The target was SUS1, a small helical transcription and mRNA export factor from Debaryomyces hansenii. Its binding site ran across several helices and the adjoining loops, a largely hydrophobic surface dotted with polar and charged groups. A 93-residue minibinder laid its long fourth helix along this surface, with its other helices and loops contributing further contacts.

Target sequence: MTQQQDELDQIKSQIQEHLISSGNYDIINKQLKLQLYESGWFDKVTQLANRELQENSAHDTAVSFDQLFSFVKPKAEEMVPSNIKEDVLERLKDYLDDVIQ

Starting binder: SASEEEVEKAIENIIKLLEEDPNFPKNPKLRKLEVEKIKDILRSSPNFRRFVKEGIKNENAADAVQVLLKGAFAYAIAIIIDQAVSKVVGVNQ

Backbone model:
């Protein structure tokens, strides 16, 4: 069990490094950025951040950037649409089919 | 405005939040790539430098959200790709 996971972790790292060196990591990154933008994810995260800042303004206290980031980060991750995650998975499978042959 | 030392310390605090997250990629080359990307976003933002000194208040909230979105966006993308590779390979978690 642990040995099998170590082998899979090594394979994962090799794939990730190949994605970076081949330029495909950047390609997938840019495509994902567009998909998130078109889905309204930016707007939803913006609303979340503004709501948090409004709630803290009632105390007339400055919020630090790392406090705001900490609050927003996990919620922004949860807001990613399932279909976008599925699209990225499909693109990666296509990439690996080409590289593996 | 904030000194270079204050800005770099604030950036280190953000990076610590990223690196302590169990969902953040584990591959050393990828971690370095994403950490440097996020550092560059923060270093290049005059508004971030202002927030380090003054904090975030109503008068600069919109500017703060803009910087946040760039950082959160880069971070979210890194996690999504890492999780997708994990699924293709069959790595649990």
């Amino acid at each position: 069990m642990t040995q099998q996971q170590d082998e899979l972790d090594q394979i994962k790292s090799q794939i990730q490094e190949h994605l970076i060196s081949s330029g495909n990591y950047d390609i997938i990154n840019k495509q994902l950025k567009l998909q998130l933008y078109e889905s309204g994810w930016f707007d939803k995260v913006t609303q979340l951040a503004n709501r948090e800042l409004q709630e803290n303004s009632a105390h007339d206290t400055a919020v630090s950037f790392d406090q705001l980031f900490s609050f927003v980060k996990p919620k922004a991750e949860e807001m990613v649409p399932s279909n976008i995650k599925e699209d990225v998975l499909e693109r990666l499978k296509d990439y690996l089919d080409d590289v593996i042959q | 405005s904030a000194s270079e030392e204050e800005v770099e310390k604030a950036i280190e605090n953000i990076i610590k939040l990223l690196e302590e997250d169990p969902n953040f990629p584990k591959n050393p080359k990828l971690r370095k790539l994403e950490v440097e990307k996020i550092k560059d976003i923060l270093r290049s933002s005059p508004n971030f430098r202002r927030f380090v000194k003054e904090g975030i208040k109503n008068e600069n909230a919109a500017d703060a959200v803009q910087v946040l979105l760039k950082g959160a966006f880069a971070y979210a993308i890194a996690i999504i790709i890492d999780q997708a590779v994990s699924k293709v390979v069959g790595v649990n978690q």

All structures and effects on binding described here came from computation, not experiment. Residues are the binder's unless identified as the target's.

With tyrosine in place of both Asn27 and Lys37, and methionine in place of Lys57, predicted binding came out far weaker than for the starting design, the first incumbent. Loop residue 27 traded hydrogen bonds to the target's Ser13 and Glu17 for bonds to its Asp9 and Lys12. Tyr37 reached target Tyr25 and Asp26, while Met57 stayed against target Ala62. Losing the original hydrogen bonds may have outweighed the added packing.

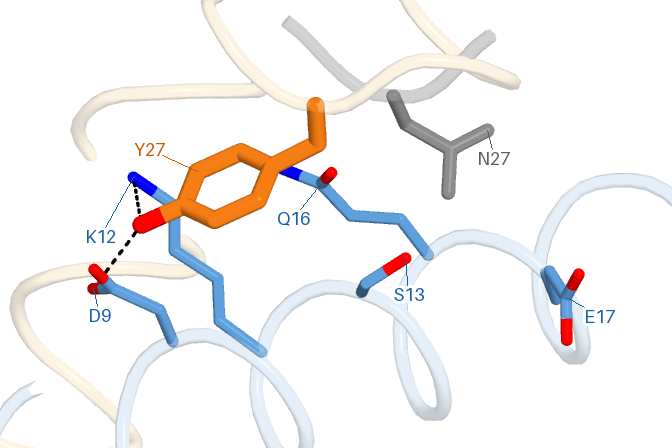
Tyrosine (orange) in place of Asn27 (gray), with target Asp9, Lys12, Ser13 and Glu17 (blue). Here and below, any dashes link polar atoms that lie close in one sampled model; the text follows the consensus of the predictions, so the two can differ.

Once aspartate replaced Asn27, isoleucine Phe73 and lysine Val91, the modelled interaction persisted essentially unaltered. Asp27 kept the bond to target Ser13 but sat near the like-charged target Glu17, and Lys91 gave up valine's packing. On helix 4, Ile73 met the target's Lys33, Leu36, Trp41 and Phe42 as phenylalanine had, suggesting the ring was dispensable.

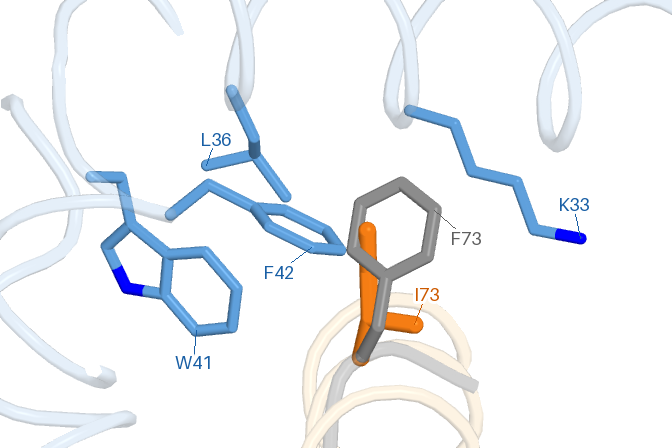
Isoleucine in place of Phe73, with target Lys33, Leu36, Trp41 and Phe42.

The bottom line on tryptophan in place of Leu30 and isoleucine in place of Asn58 was poorer predicted binding. On helix 2, Trp30 found only leucine's partners, target Gln16, Ile20 and Tyr25, while nearby Asn27 lost its bond to target Glu17. Ile58's new packing on the target's Leu53, Gln54 and Ser57 apparently did not compensate.

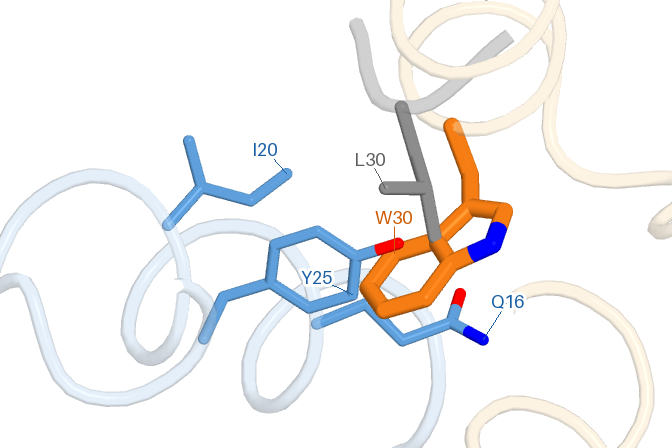
Tryptophan in place of Leu30, with target Gln16, Ile20 and Tyr25.

With valine in place of Ala72 and asparagine in place of Asp82, computed binding came out stronger, and this variant became the incumbent. Alanine had only grazed target Phe69, whereas valine reached from helix 4 to the target's Trp41, Phe69 and Val72. Asn82 exchanged a salt bridge to target Lys12 for a hydrogen bond and kept the bond to target Gln16. Better hydrophobic filling was a plausible cause, though neither substitution was tested alone.

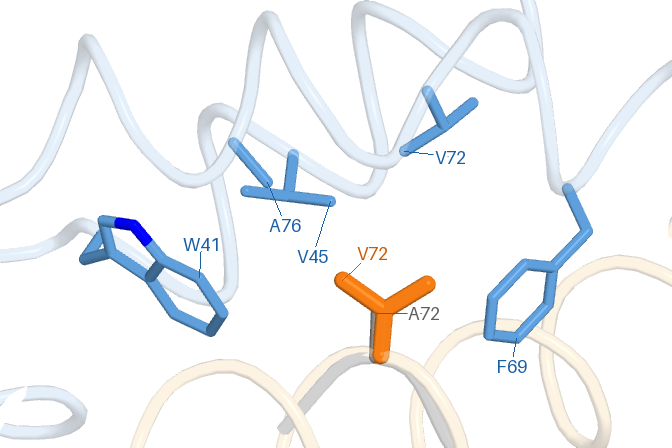
Valine in place of Ala72, with target Trp41, Phe69 and Val72.

Once valine stood in place of Gly71 and glycine in place of Phe73, the predicted interaction strengthened slightly, and both were carried forward. Val71 rested against target Phe69, which glycine had scarcely reached. Gly73 surrendered the ring's packing, although Ile77 picked up target Leu36. Covering the target's aromatic ring may have mattered more than bulk at 73.

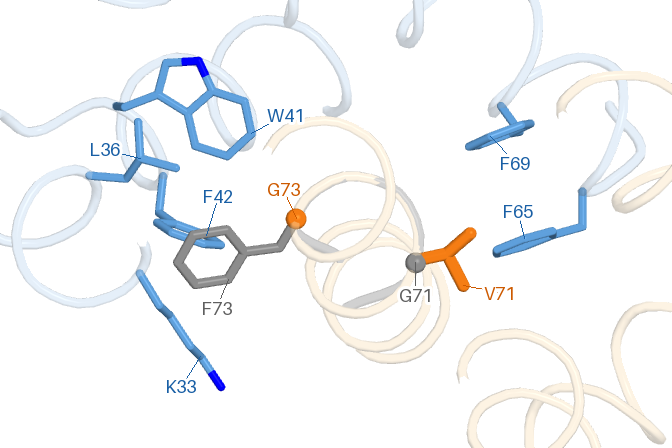
Valine in place of Gly71 and glycine in place of Phe73, with target Leu36, Trp41, Phe42 and Phe69.

For valine in place of Leu30 and lysine in place of Arg43, the verdict was predicted binding unaffected, so the incumbent stayed. The shorter Val30 still reached target Gln16, Ile20 and Tyr25, and neither side chain at 43 made lasting contact with the target.

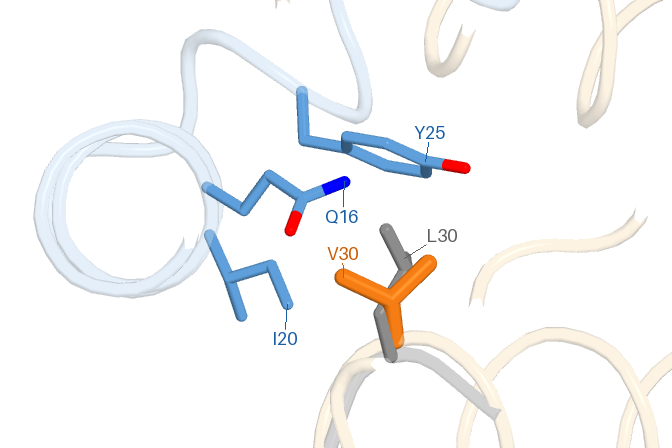
Valine in place of Leu30, with target Gln16, Ile20 and Tyr25.

With glutamate in place of Leu17 and leucine in place of Val88, expected binding came out about equal to the incumbent's. Glu17, on helix 1, kept its packing on target Phe69 and Ser70 and hydrogen-bonded to the serine. Leu88 spread beyond the target's Leu96 to its Leu89, Leu92 and Lys93. The contacts did not explain why these additions brought no gain.

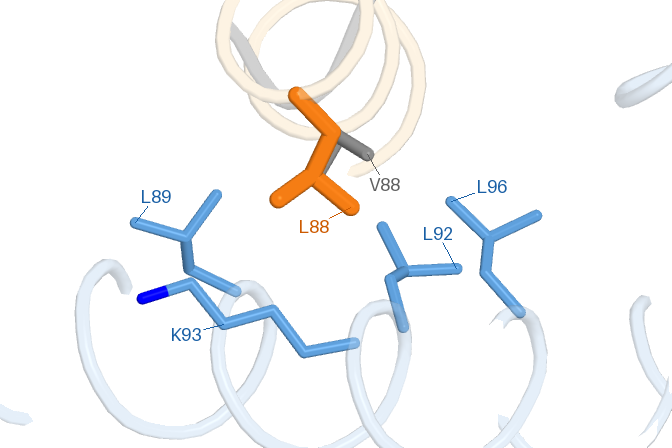
Leucine in place of Val88, with target Leu89, Leu92, Lys93 and Leu96.

Once valine replaced both Ile14 and Leu30, and arginine replaced Lys37, the modelled interaction strengthened slightly, giving a new incumbent. Val14, on helix 1, retained target Phe65, Asp66 and Phe69, Val30 let go of target Ile20, and Arg37 only brushed the surface. The gain may have been indirect, since Leu33 now met target Tyr25 and Val71 met target Phe65.

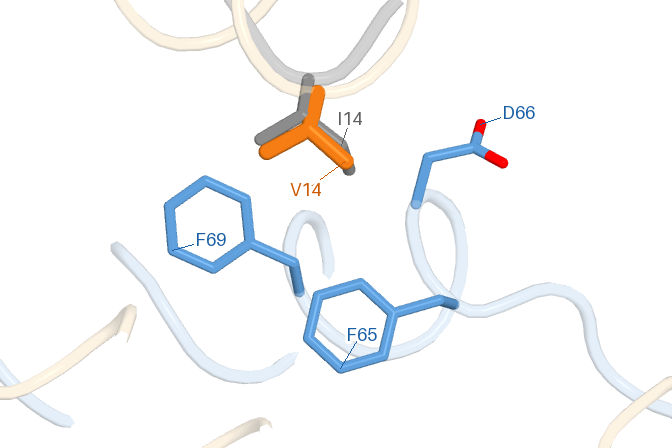
Valine in place of Ile14, with target Phe65, Asp66 and Phe69.

The upshot of aspartate in place of Ile56, alanine in place of Val72 and isoleucine in place of Val85 was little change in predicted binding. Asp56 still bonded to the backbone of target Val63 but lost isoleucine's packing there and on target Leu53, Phe65 and Leu68. Ala72 withdrew from its aromatic partners. Ile85 added target Leu19, and new salt bridges from Lys29 and Arg37 perhaps helped offset the losses.

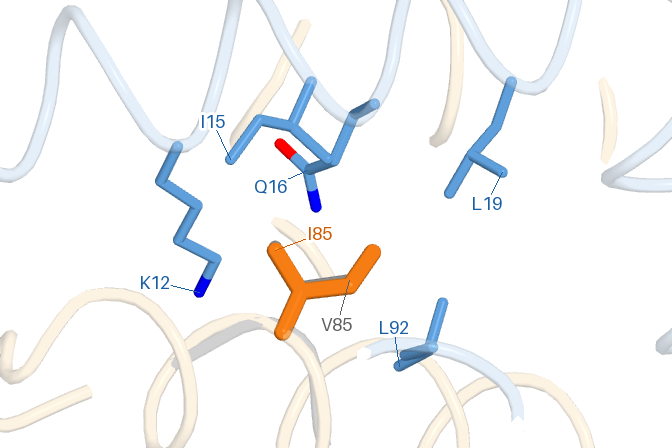
Isoleucine in place of Val85, with target Ile15, Leu19 and Leu92.

With histidine in place of Lys29 and phenylalanine in place of Ile56, computed binding came out weaker than the incumbent's. His29 gained a hydrogen bond to target Glu17, and Phe56 kept all of isoleucine's partners, so the local contacts offered no explanation. Farther off, helix 1 lost some packing on target Asp66 and Ser70.

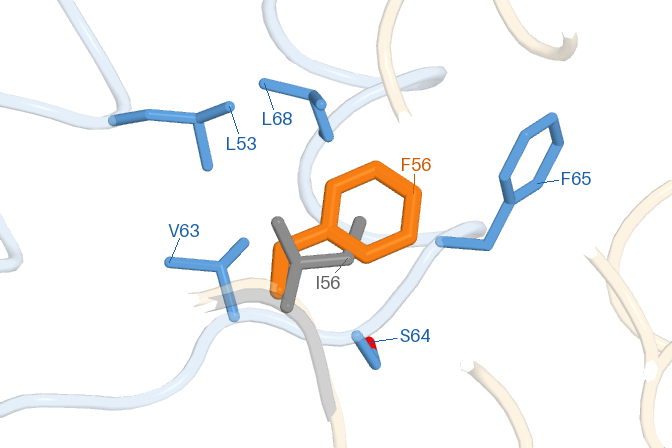
Phenylalanine in place of Ile56, with target Leu53, Val63, Phe65 and Leu68.

Once glutamate stood in place of Val30 and phenylalanine in place of Gly73, the predicted interaction weakened slightly. Glu30 hydrogen-bonded to target Gln16 and Tyr25, where valine had simply packed. The restored ring regained target Lys33, Leu36 and Phe42, but Val72 and Ile77 each lost some packing, suggesting that it came at its neighbours' expense.

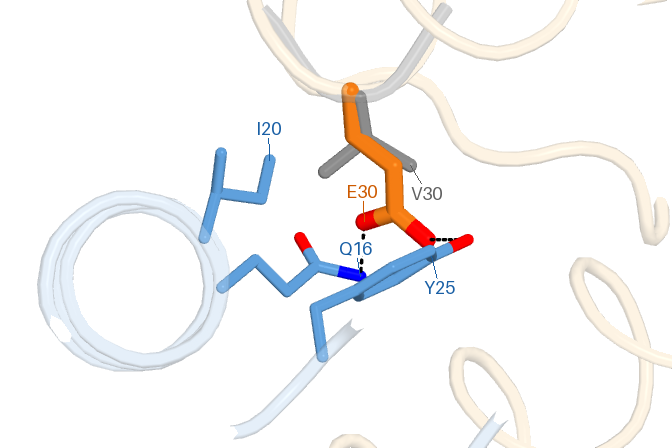
Glutamate in place of Val30, with target Gln16, Ile20 and Tyr25.

The bottom line on phenylalanine in place of both Leu42 and Val91, with leucine in place of Val89, was poorer modelled binding. Phe42 kept leucine's contact with target Phe65. Near the end of helix 4, Leu89 traded target Leu8 for target Ile15, while Phe91 engaged target Leu8 and Lys12 from a previously idle position. The added bulk may have shifted helix 1, which lost its packing on target Asp66.

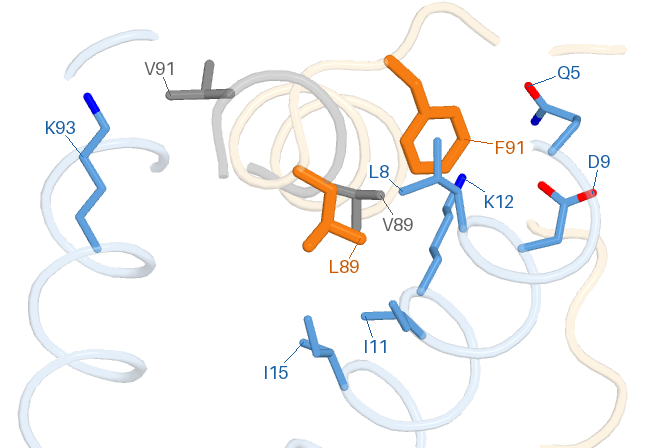
Leucine in place of Val89 and phenylalanine in place of Val91, with target Leu8, Ile11, Lys12 and Ile15.

With aspartate in place of both Val14 and Ile77, and isoleucine in place of Phe51, predicted binding came out about level with the incumbent's. Asp14 kept valine's partners despite the like charge of target Asp66, Asp77 lost target Lys33 and Leu36, and residue 51 remained marginal. Arg37 may have compensated through a salt bridge to target Asp26 and a hydrogen bond to target Asn29.

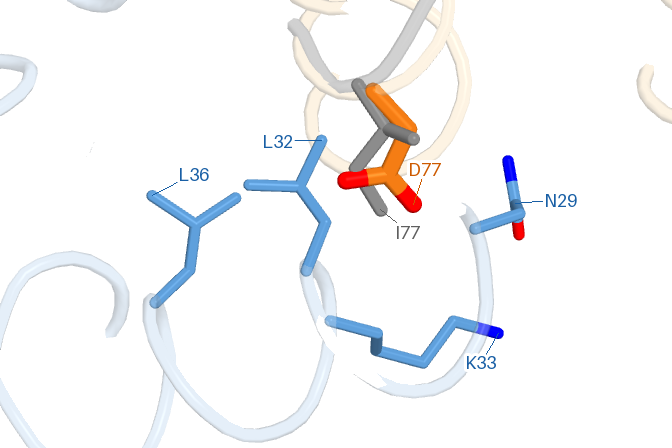
Aspartate in place of Ile77, with target Asn29, Leu32, Lys33 and Leu36.

Once tyrosine replaced both Asp21 and Ser86, and valine replaced Gly73, the computed interaction weakened. Val73 gained packing on target Trp41 and Phe42, but Tyr21 forfeited the salt bridge to target Lys73 and Tyr86 the hydrogen bond to target Lys12. Both rings merely lay against the lysines, probably a poor exchange for those polar bonds.

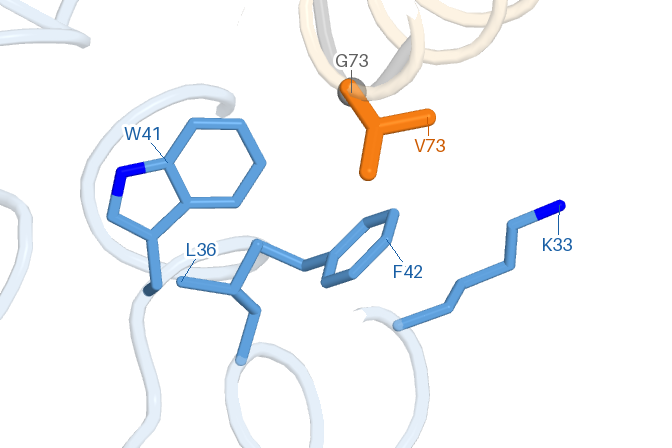
Valine in place of Gly73, with target Lys33, Leu36, Trp41 and Phe42.

For glutamate in place of Leu17 and leucine in place of Val85, the verdict was expected binding essentially unchanged. Glu17 again hydrogen-bonded to target Ser70. Leu85 met the same target Lys12, Ile15, Gln16 and Leu92 as valine, consistent with a patch that accepted several aliphatic shapes.

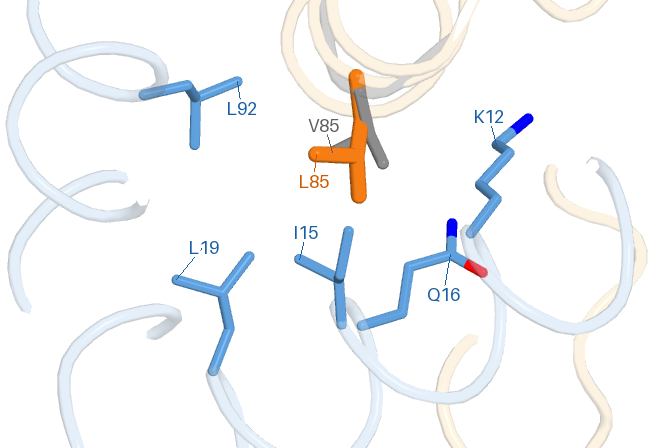
Leucine in place of Val85, with target Lys12, Ile15, Gln16 and Leu92.

With valine in place of both Leu69 and Ala76, predicted binding came out weaker than the incumbent's. Val69 kept the target's Phe42 and Val45 and added its Thr46, while Val76 reached beyond its Trp41 to its Ala76 and Glu77. Val14, however, lost target Asp66 and Phe69. Two more β-branched residues may have seated helix 4 less comfortably.

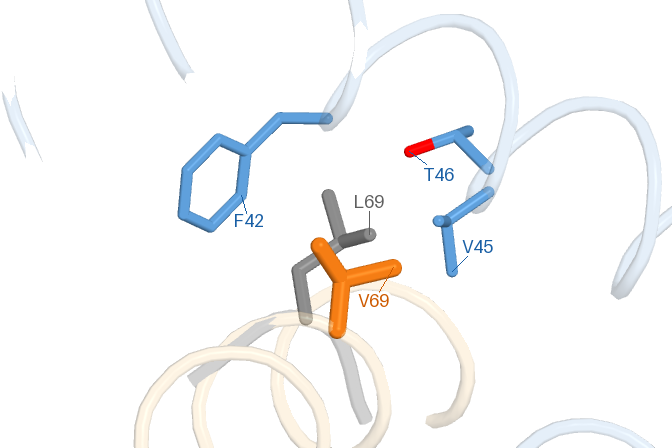
Valine in place of Leu69, with target Phe42, Val45 and Thr46.

The best design was therefore the eighth variant, predicted to bind far better than the start through a confidently modelled interface. It carried Val14, Val30, Arg37, Val71, Val72, Gly73 and Asn82.

Final binder: SASEEEVEKAIENVIKLLEEDPNFPKNPKVRKLEVERIKDILRSSPNFRRFVKEGIKNENAADAVQVLLKVVGAYAIAIIINQAVSKVVGVNQ

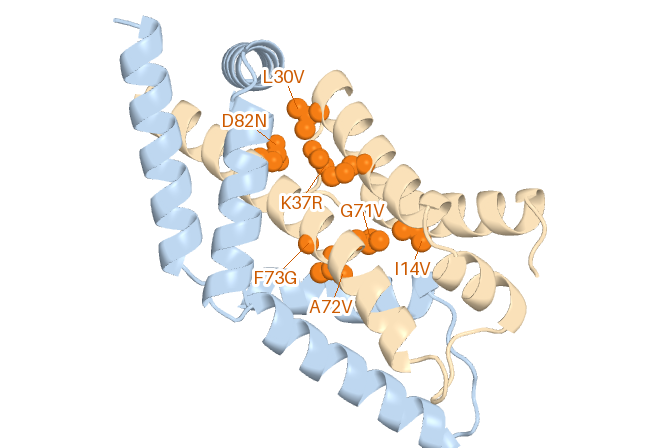
The final complex, with the target pale blue, the binder pale orange and side chains differing from the start as orange spheres.

Overall, the predictions favored an aliphatic face along helix 4. Leu68, Val71 and Val72 covered the target's aromatic patch of Trp41, Phe65 and Phe69, with Leu69 alongside, and Ile80, Ile81, Val85, Val88 and Val89 continued the stripe. Modest hydrophobic side chains at 14, 30 and 56 flanked it. Position 73 needed no ring, and 85 tolerated valine, isoleucine or leucine. The favored polar contacts were Asp21 to target Lys73, Asn27 to target Ser13 and Glu17, and Asn82 and Ser86 to target Lys12.

Because substitutions always came in groups, these preferences remained inferences. The predictions most clearly discouraged variants that put aromatics at the small polar positions 21, 27 and 86, or added bulk at the already packed 30, 56 and 89, even when the larger side chain touched more of the target.